Researcher: A binder at this site has to satisfy the backbone hydrogen bonds of an exposed strand and cover hydrophobic side chains interspersed with charged ones. The target is a glycosyl hydrolase family 32 C-terminal domain-containing protein from Lactobacillales.

Its sequence is: MKVKGNQLYQYPVEEMNKTKRLLEEKAEKINGLVTLHQPDENAYELEILLPENQQGILYLLANKERTRYLKVDFDSERGFVEVDRTNVGIGKMNETKSTRQSKFLPNKELKMNIFVDTSSVEIFFNDGLKVLSSLAFPEKEDTFIFLKMKESHVSTRLFKIE

The starting 86-residue minibinder is: SVRLLYKKVKKIGKDRWKGIMRFSENGMTLFLDIKREGNTFFVIIRFSNGETFEFEIDVDPDNPDISAVIYDIQVIFIRFVQIRNR

The two are predicted to dock like this:
């Protein structure tokens, strides 16, 4: 499809030439709930690699007590993900239900690249086969990242975006 | 580095838009098909080689602005290229 009425128009967008700095890297066997990372602020990229056919819950933007969080429920065997921002932050501005289930079958390892800034979470599954983007307004202290799974192996890399 | 060279998005119906974006990454052209359902925009991006990708973008329910979505698509594509190029 071609766009009618095009104007030739250079629009310089801010280039993403920012340097990534590795903050933390883990490879571990897990069974149950673990704390993956606690960055100093909600401005990072998190890469998670899991074996094929896994299910679990990733908690982002969480407080220590896990009463506030953004929840990512995933099942790469059945092929779905569900993002639920209902419990993000204190002010309940996220009380409008923002639970979204999307079908997704990677047919191999599950890889997530998660970009967090002060107002949003973007999750790229398997190098962009599926991308989910959600507005989120956490409290400043809500920086915990938890993962809950049955017995599995997880590899992570946490980067600061400078 | 990836720069947006050109964009044009037009409304084609209620809660429907189509568009085009061209980026400096090998002159990549994206054809956009955007549909709003409630507080979520569903975006299908077709590359000039026929490959397609699906994005789902949740927006502010009090201000579901297509202009904000168009900006988010630009950011998402730049990140998409970065992830794939490693």
């Amino acid at each position: 499809m071609k766009v009618k009425g095009n104007q030739l128009y250079q629009y310089p967008v801010e280039e993403m030439n920012k340097t990534k700095r590795l903050l933390e890297e883990k490879a571990e066997k897990i069974n149950g709930l673990v704390t993956l990372h606690q960055p100093d602020e909600n401005a990072y990229e998190l890469e998670i690699l899991l074996p094929e056919n896994q299910q679990g819950i990733l908690y982002l933007l969480a407080n220590k007590e896990r009463t506030r969080y953004l929840k990512v429920d995933f099942d790469s065997e059945r092929g779905f993900v569900e993002v639920d921002r209902t419990n993000v932050g204190i002010g309940k501005m996220n009380e409008t239900k923002s639970t979204r289930q999307s079908k997704f079958l990677p047919n191999k390892e599950l890889k997530m690249n998660i970009f967090v800034d002060t107002s949003s979470v973007e999750i790229f599954f398997n190098d962009g086969l599926k991308v989910l983007s959600s507005l989120a307004f956490p409290e400043k202290e809500d920086t915990f990242i938890f993962l809950k799974m049955k017995e599995s192996h997880v590899s992570t890399r946490l980067f600061k975006i400078e | 580095s990836v720069r947006l060279l050109y964009k044009k998005v037009k409304k084609i119906g209620k809660d429907r838009w189509k568009g085009i974006m061209r980026f400096s990454e090998n002159g990549m052209t994206l054809f956009l098909d955007i549909k709003r359902e409630g507080n979520t925009f569903f975006v299908i991006i077709r590359f000039s080689n026929g490959e397609t990708f699906e994005f789902e973008i949740d927006v502010d329910p009090d201000n579901p602005d297509i202009s904000a979505v168009i900006y988010d698509i630009q950011v998402i594509f730049i990140r998409f290229v970065q992830i794939r190029n490693r």

Modeller: None of these binders has been made or assayed; structures and binding effects alike are predictions. The binder's fifth strand pairs with the target strand around Val131 and Ser133, while its helix lies across target Met16, Phe115 and Phe124. Each mutant is built on, and compared with, the reference, meaning the best design so far. Substitutions are always in the binder.

Researcher: Does Arg3Asn cost us anything in binding to the target?

Modeller: No cost; predicted binding holds. Arg3, in a loop, has no stable partner. Asparagine rests against target Gln10, but the binder shifts and its Gln82 loses a hydrogen bond to the target's Met16 backbone. These changes may offset each other, and the start remains the reference.

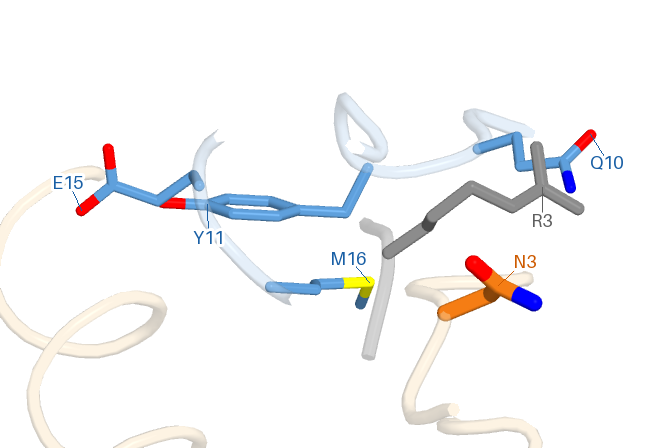
Arg3Asn, with the old side chain gray, the new one orange, and target Gln10, Tyr11, Glu15 and Met16 blue. Only one of the repeated predictions is pictured each time, with dashes for its possible hydrogen bonds; the text counts only contacts that most of the models share.

Researcher: Any binding penalty from Phe55Ala/Ile78Tyr?

Modeller: None; it's a large predicted bonus, and this becomes the reference. On the pairing strand, alanine gives up most of Phe55's contact with target Val131. On the helix, tyrosine keeps isoleucine's contact with target Met16 and also reaches Val13. The ring may cover that hydrophobic patch better, and binder Ile76 now meets target Val131, but neither substitution can be credited alone.

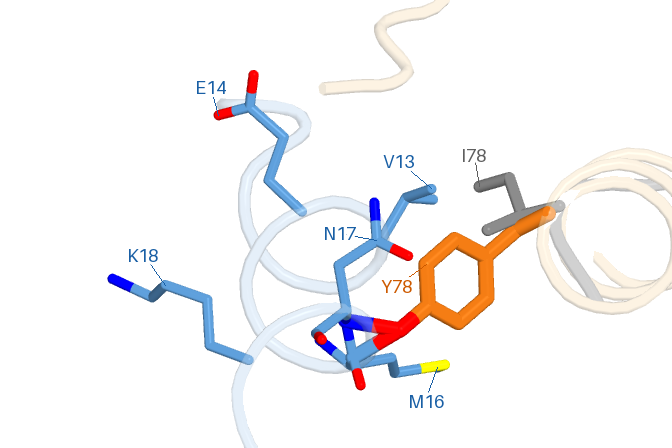
Ile78Tyr with target Val13, Glu14 and Met16.

Researcher: Verdict on Glu54Asp/Ile83Tyr?

Modeller: Strongly detrimental in the prediction. Strand residue Glu54 forms a salt bridge with target Lys130, and helix residue Ile83 nestles among target Asn113, Phe115, Phe124 and Asp127. The mutant cannot be placed reliably, so its contacts are unknown. A shorter acid or a bulkier ring could be responsible.

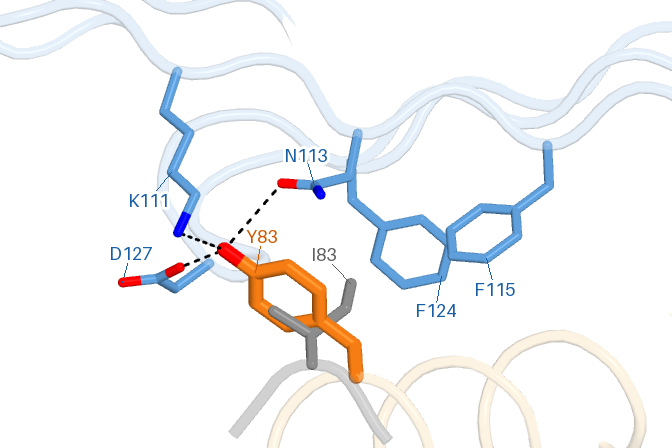
Ile83Tyr with target Asn113, Phe115, Phe124 and Asp127.

Researcher: Is binding lower or higher after Glu56Ser?

Modeller: Much lower, as modelled. Glu56, on the pairing strand, makes a salt bridge to target Lys130, hydrogen-bonds to Ser102 and lies against Leu132. Serine keeps the backbone pairing and finds target Arg100, but loses those side-chain contacts. Glutamate's reach and charge appear to matter.

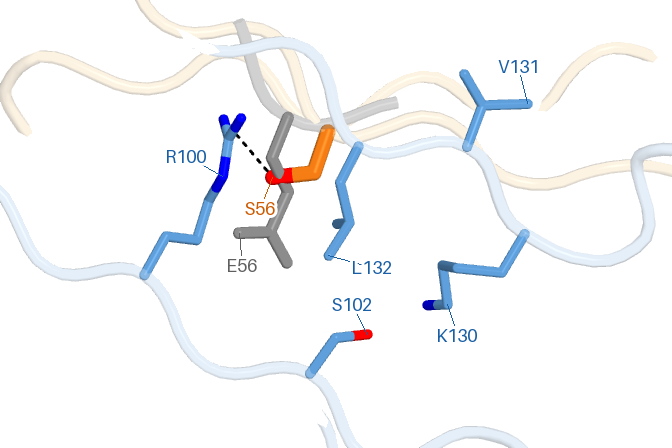
Glu56Ser with target Arg100, Ser102, Lys130 and Leu132.

Researcher: Does Tyr78Leu/Ile83Tyr cost us any binding?

Modeller: Yes, a great deal of predicted binding is lost. These helix substitutions remove the ring over target Val13 and Met16 and add one where isoleucine meets target Phe115 and Phe124. No dependable arrangement emerges. Suspicion falls on the recurring Tyr83, though leucine's effect is not separated.

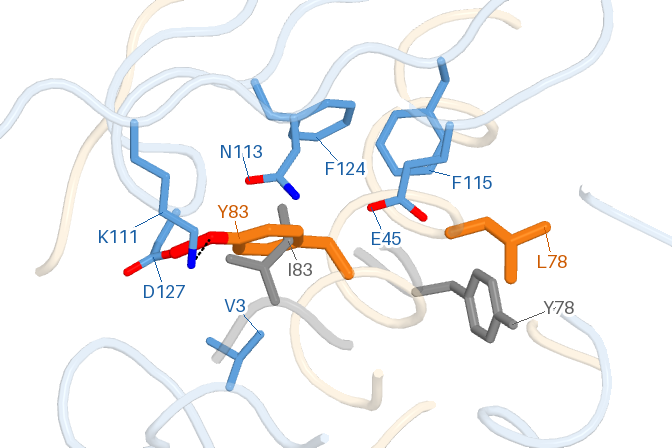
Tyr78Leu/Ile83Tyr with target Val3, Asn113, Phe115 and Phe124.

Researcher: Any penalty from Arg84Leu?

Modeller: Yes, a heavy computed penalty. Arg84, late in the helix, hydrogen-bonds to the backbone of target Asp127. Leucine's side chain cannot donate that bond and finds no lasting contact. The binder also moves, suggesting that arginine helps hold this end in place.

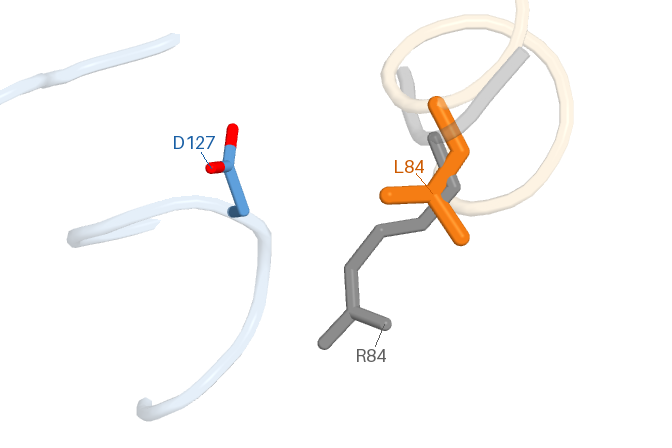
Arg84Leu with target Asp127.

Researcher: Verdict on Ser1His/Glu56Val?

Modeller: Predicted to be very detrimental. Terminal Ser1 only grazes target Asn17, and histidine has no regular partner. Val56 retains the backbone pairing and contact with target Leu132, but loses Lys130 and Ser102 as the binder shifts. The resemblance to the serine mutant points toward position 56.

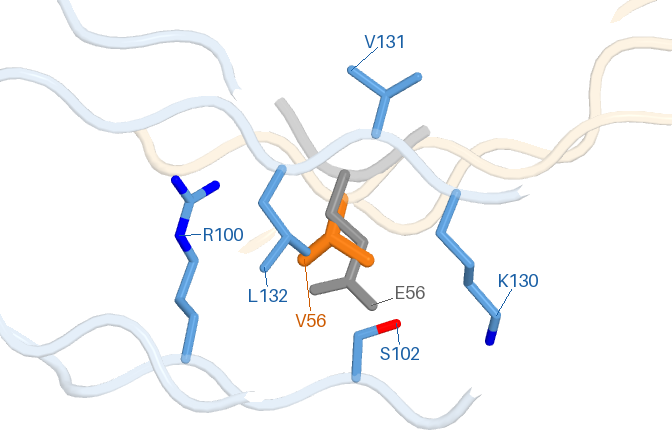
Glu56Val with target Ser102, Lys130 and Leu132.

Researcher: Is binding lower or higher after Asn39Leu/Glu56Gln?

Modeller: Far lower, by prediction. Loop residue 39 goes from no stable contact to brushing target Thr96 and Lys97. Glutamine has glutamate's length without its charge, and bonds to the target's Gln101 backbone instead of engaging Lys130 and Ser102. Leu39 may contribute, but all three replacements of Glu56 suggest a need for the carboxylate.

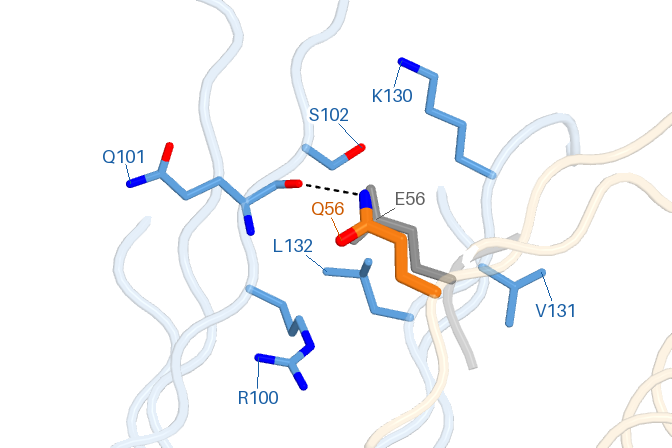
Glu56Gln with target Gln101, Ser102 and Lys130.

Researcher: Does Val75Met cost us anything?

Modeller: No, computed binding is about the same, so the reference stands. Val75, on the helix, touches target Met16, whereas methionine settles on nothing. The binder shifts, and its Tyr78 also leaves target Met16. The contacts don't explain why these losses are tolerated.

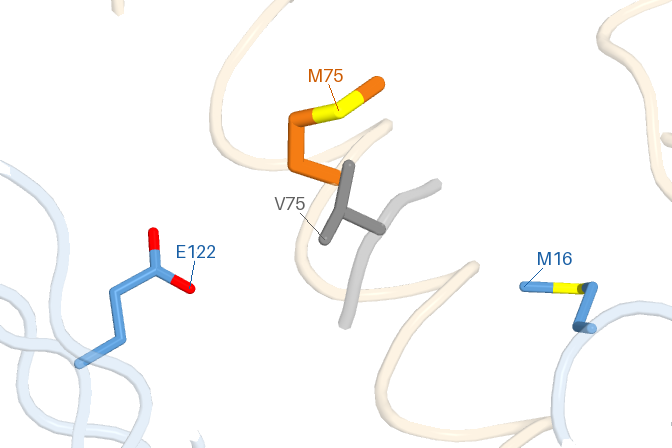
Val75Met with target Met16 and Glu122.

Researcher: Any binding penalty from Ile83Tyr alone?

Modeller: Yes, a severe predicted penalty, with no trustworthy placement of the binder. Isoleucine's niche beside target Phe115 and Phe124 probably cannot accommodate a larger ring with a polar tip. This substitution could by itself account for both earlier double mutants containing it, leaving Glu54Asp and Tyr78Leu unresolved.

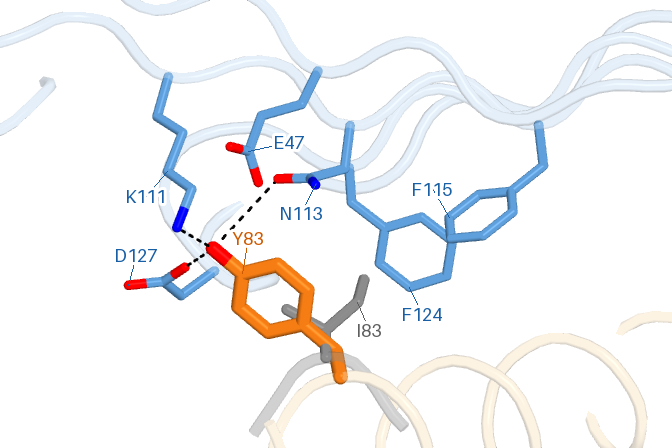
Ile83Tyr with target Glu47, Asn113, Phe115 and Phe124.

Researcher: Verdict on Asp72Glu/Gln82Arg/Arg84Tyr?

Modeller: Highly detrimental, as computed. All three lie on the helix. Glu72 adds a hydrogen bond to target Ser133 but keeps a negative charge beside target Glu122. Arg82 trades a bond to target Lys20 for contacts with Met16 and the Lys18 backbone. Tyr84 loses the bond to target Asp127, echoing Arg84Leu, although the blame cannot be apportioned.

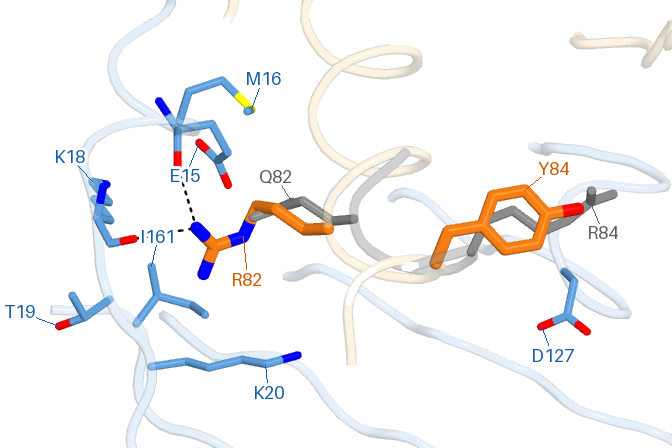
Gln82Arg/Arg84Tyr with target Met16, Lys18, Lys20 and Asp127.

Researcher: Is binding lower or higher after Arg86Pro?

Modeller: Neither; the prediction is essentially the same, and the reference is kept. Terminal Arg86 forms salt bridges with target Glu45 and Glu47 and leans on Phe159, but also sits near the positive Lys20 and Arg157. Proline merely skims target Lys20, so attraction and repulsion may disappear together.

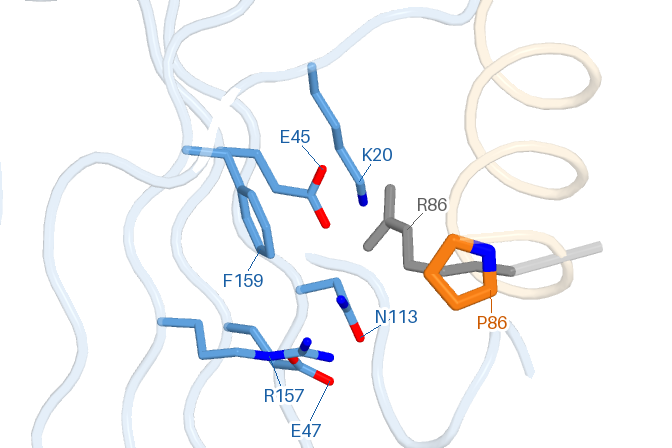
Arg86Pro with target Lys20, Glu45, Glu47 and Arg157.

Researcher: Does Thr40Gln cost us any binding?

Modeller: Yes, modelled binding drops. At this position on the fourth strand, both side chains make only glancing contact with target Arg100. Binder Phe80 even gains contact with target Gly128, so the interface offers no clear explanation.

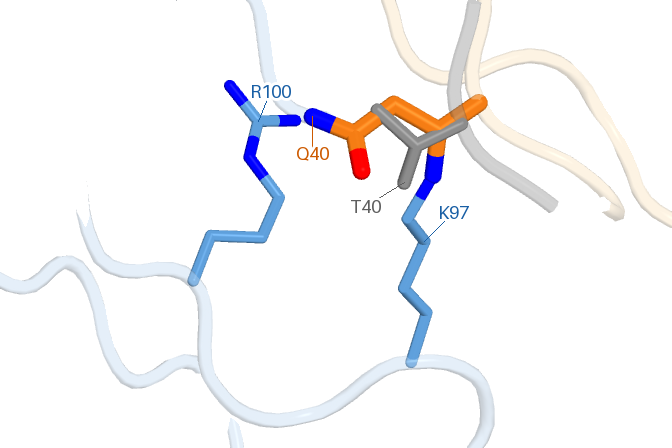
Thr40Gln with target Lys97 and Arg100.

Researcher: Any penalty from Ser1Lys/Asp60Asn/Phe80Asp?

Modeller: Yes, a large one is predicted, and the binder's placement becomes uncertain. The original contacts are all light: Ser1 with target Asn17, loop residue Asp60 with target Leu135, and helix residue Phe80 with target Phe124, Asp127 and Gly128. An acid replacing that ring might disturb helix packing or repel target Asp127, but its effect isn't isolated.

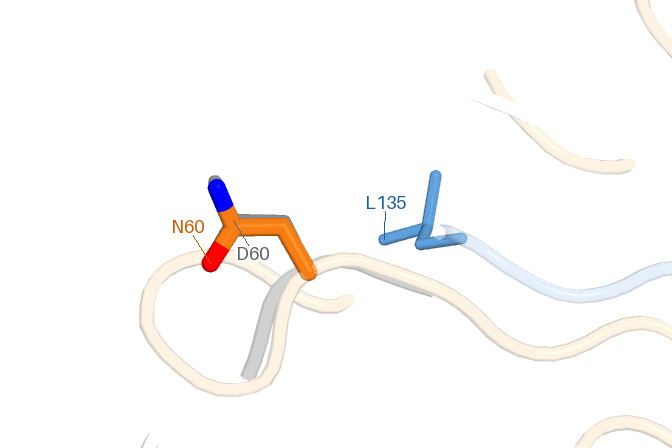
Asp60Asn, laid onto the reference's pose, with target Leu135.

Researcher: Verdict on Asp72Arg?

Modeller: Beneficial in the prediction, and it becomes the reference. Aspartate on the helix faces the like charge of target Glu122. Arginine forms a salt bridge with it and rests against target Ser133, while the binder adjusts its position. Turning repulsion into attraction is the likely reason, something the earlier Glu72 could not do.

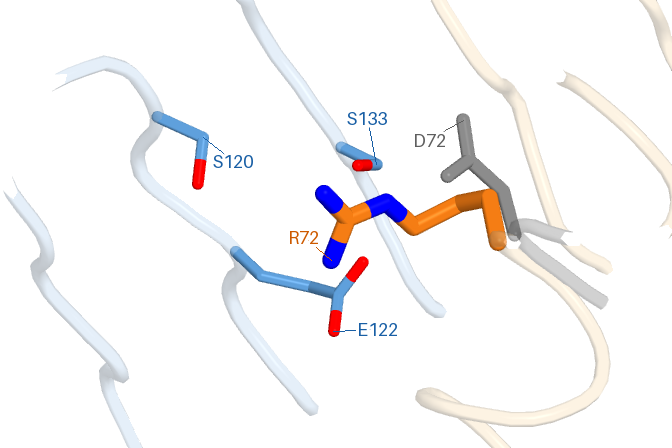
Asp72Arg with target Ser120, Glu122 and Ser133.

Researcher: Is binding lower or higher after Glu54Asn/Asp58Glu?

Modeller: Neither; expected binding is about level, so the reference stays. On the pairing strand, Asn54 loses the salt bridge to target Lys130 and the backbone bond to Leu129. Glu58 preserves aspartate's bridges to target Arg85 and Arg100 and adds a hydrogen bond to Ser134. The effects may cancel, or both may be small.

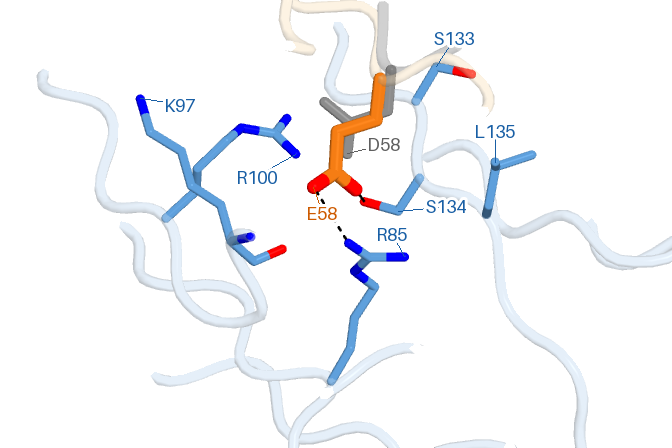
Asp58Glu with target Arg85, Arg100 and Ser134.

Researcher: Does Ile57Ala/Val59Arg cost us anything?

Modeller: Yes, predicted binding falls sharply. Strand residue Ile57 sits against target Ser133, which alanine hardly reaches. Loop residue 59 only brushes target Leu135 either way. The binder shifts, and its Ile76 loses contact with target Glu122. Removing hydrophobic support may loosen the strand, though either substitution could be responsible.

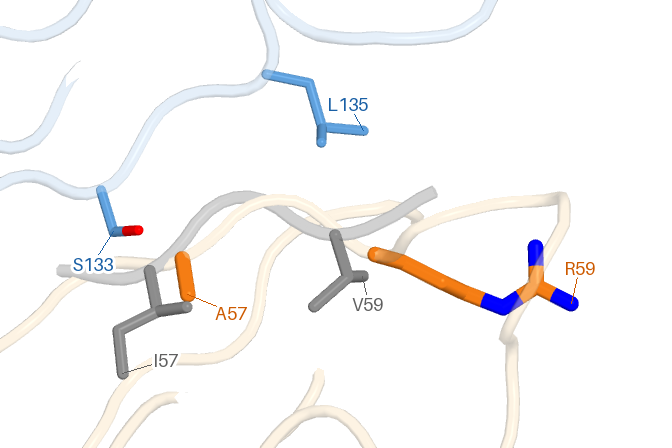
Ile57Ala/Val59Arg with target Ser133 and Leu135.

Researcher: Any binding penalty from Phe42Tyr/Phe53Met/Gln74Tyr?

Modeller: None; it's a predicted bonus, giving a new reference. Position 42, on the fourth strand, gains a faint contact with target Arg100. On the pairing strand, Met53 keeps phenylalanine's contact with target Gly128 and adds Val131. On the helix, Tyr74 covers target Tyr11 and Met16, whereas glutamine touches Val13. Broader hydrophobic packing may explain the gain, but the credit belongs to the set.

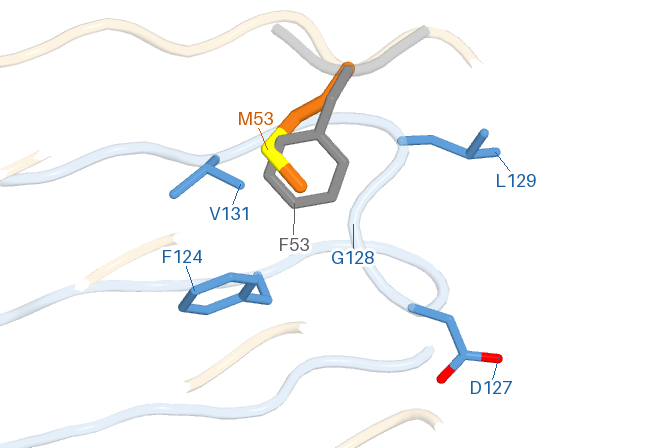
Phe53Met with target Phe124, Gly128 and Val131.

Researcher: Which design comes out best overall?

Modeller: That mutant, which carries Phe42Tyr/Phe53Met/Phe55Ala/Asp72Arg/Gln74Tyr/Ile78Tyr. It is predicted to bind far better than the start, with a confidently modelled interface.

Its sequence is: SVRLLYKKVKKIGKDRWKGIMRFSENGMTLFLDIKREGNTFYVIIRFSNGETMEAEIDVDPDNPDISAVIYRIYVIFYRFVQIRNR

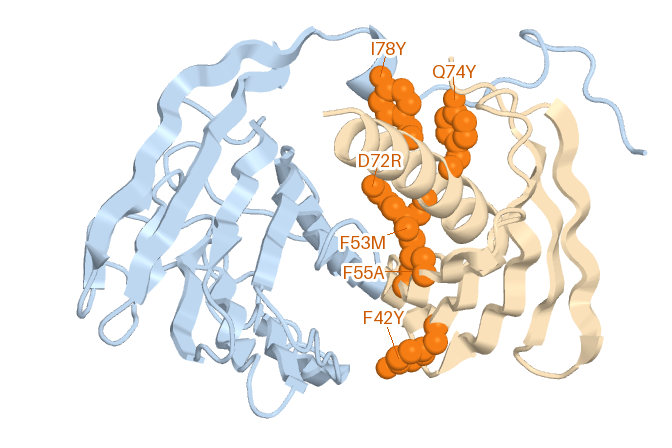
The whole final complex, with the target pale blue, the binder pale orange and side chains that differ from the start as orange spheres.

Researcher: What does this target want from a binder?

Modeller: The predictions favor a strand that pairs with the target backbone at Val131 and Ser133 while presenting acids to Lys130 and Arg100. Backbone pairing alone seems insufficient, since it survives in every mutant lacking binder Glu56, and all fare much worse. Position 58 appears to accept either acid. Keeping Ile57 and Val59 is the safer choice, as is Thr40.

On the helix, they favor compact, hydrophobic Ile83 against target Phe115 and Phe124, a hydrogen-bond donor such as Arg84 for the target's Asp127 backbone, and positive Arg72 opposite target Glu122. Binder Ile76 and Arg79 also line this face, though neither is varied. Tyrosines at 74 and 78 over target Met16, and methionine at strand position 53, are supported only as parts of combinations.

They argue against tyrosine at 83, an uncharged residue at 56, leucine at 84 and an acid at 72. Binder positions 3, 75 and 86 tolerate the replacements examined, so a visible contact, even a salt bridge, need not add to predicted binding.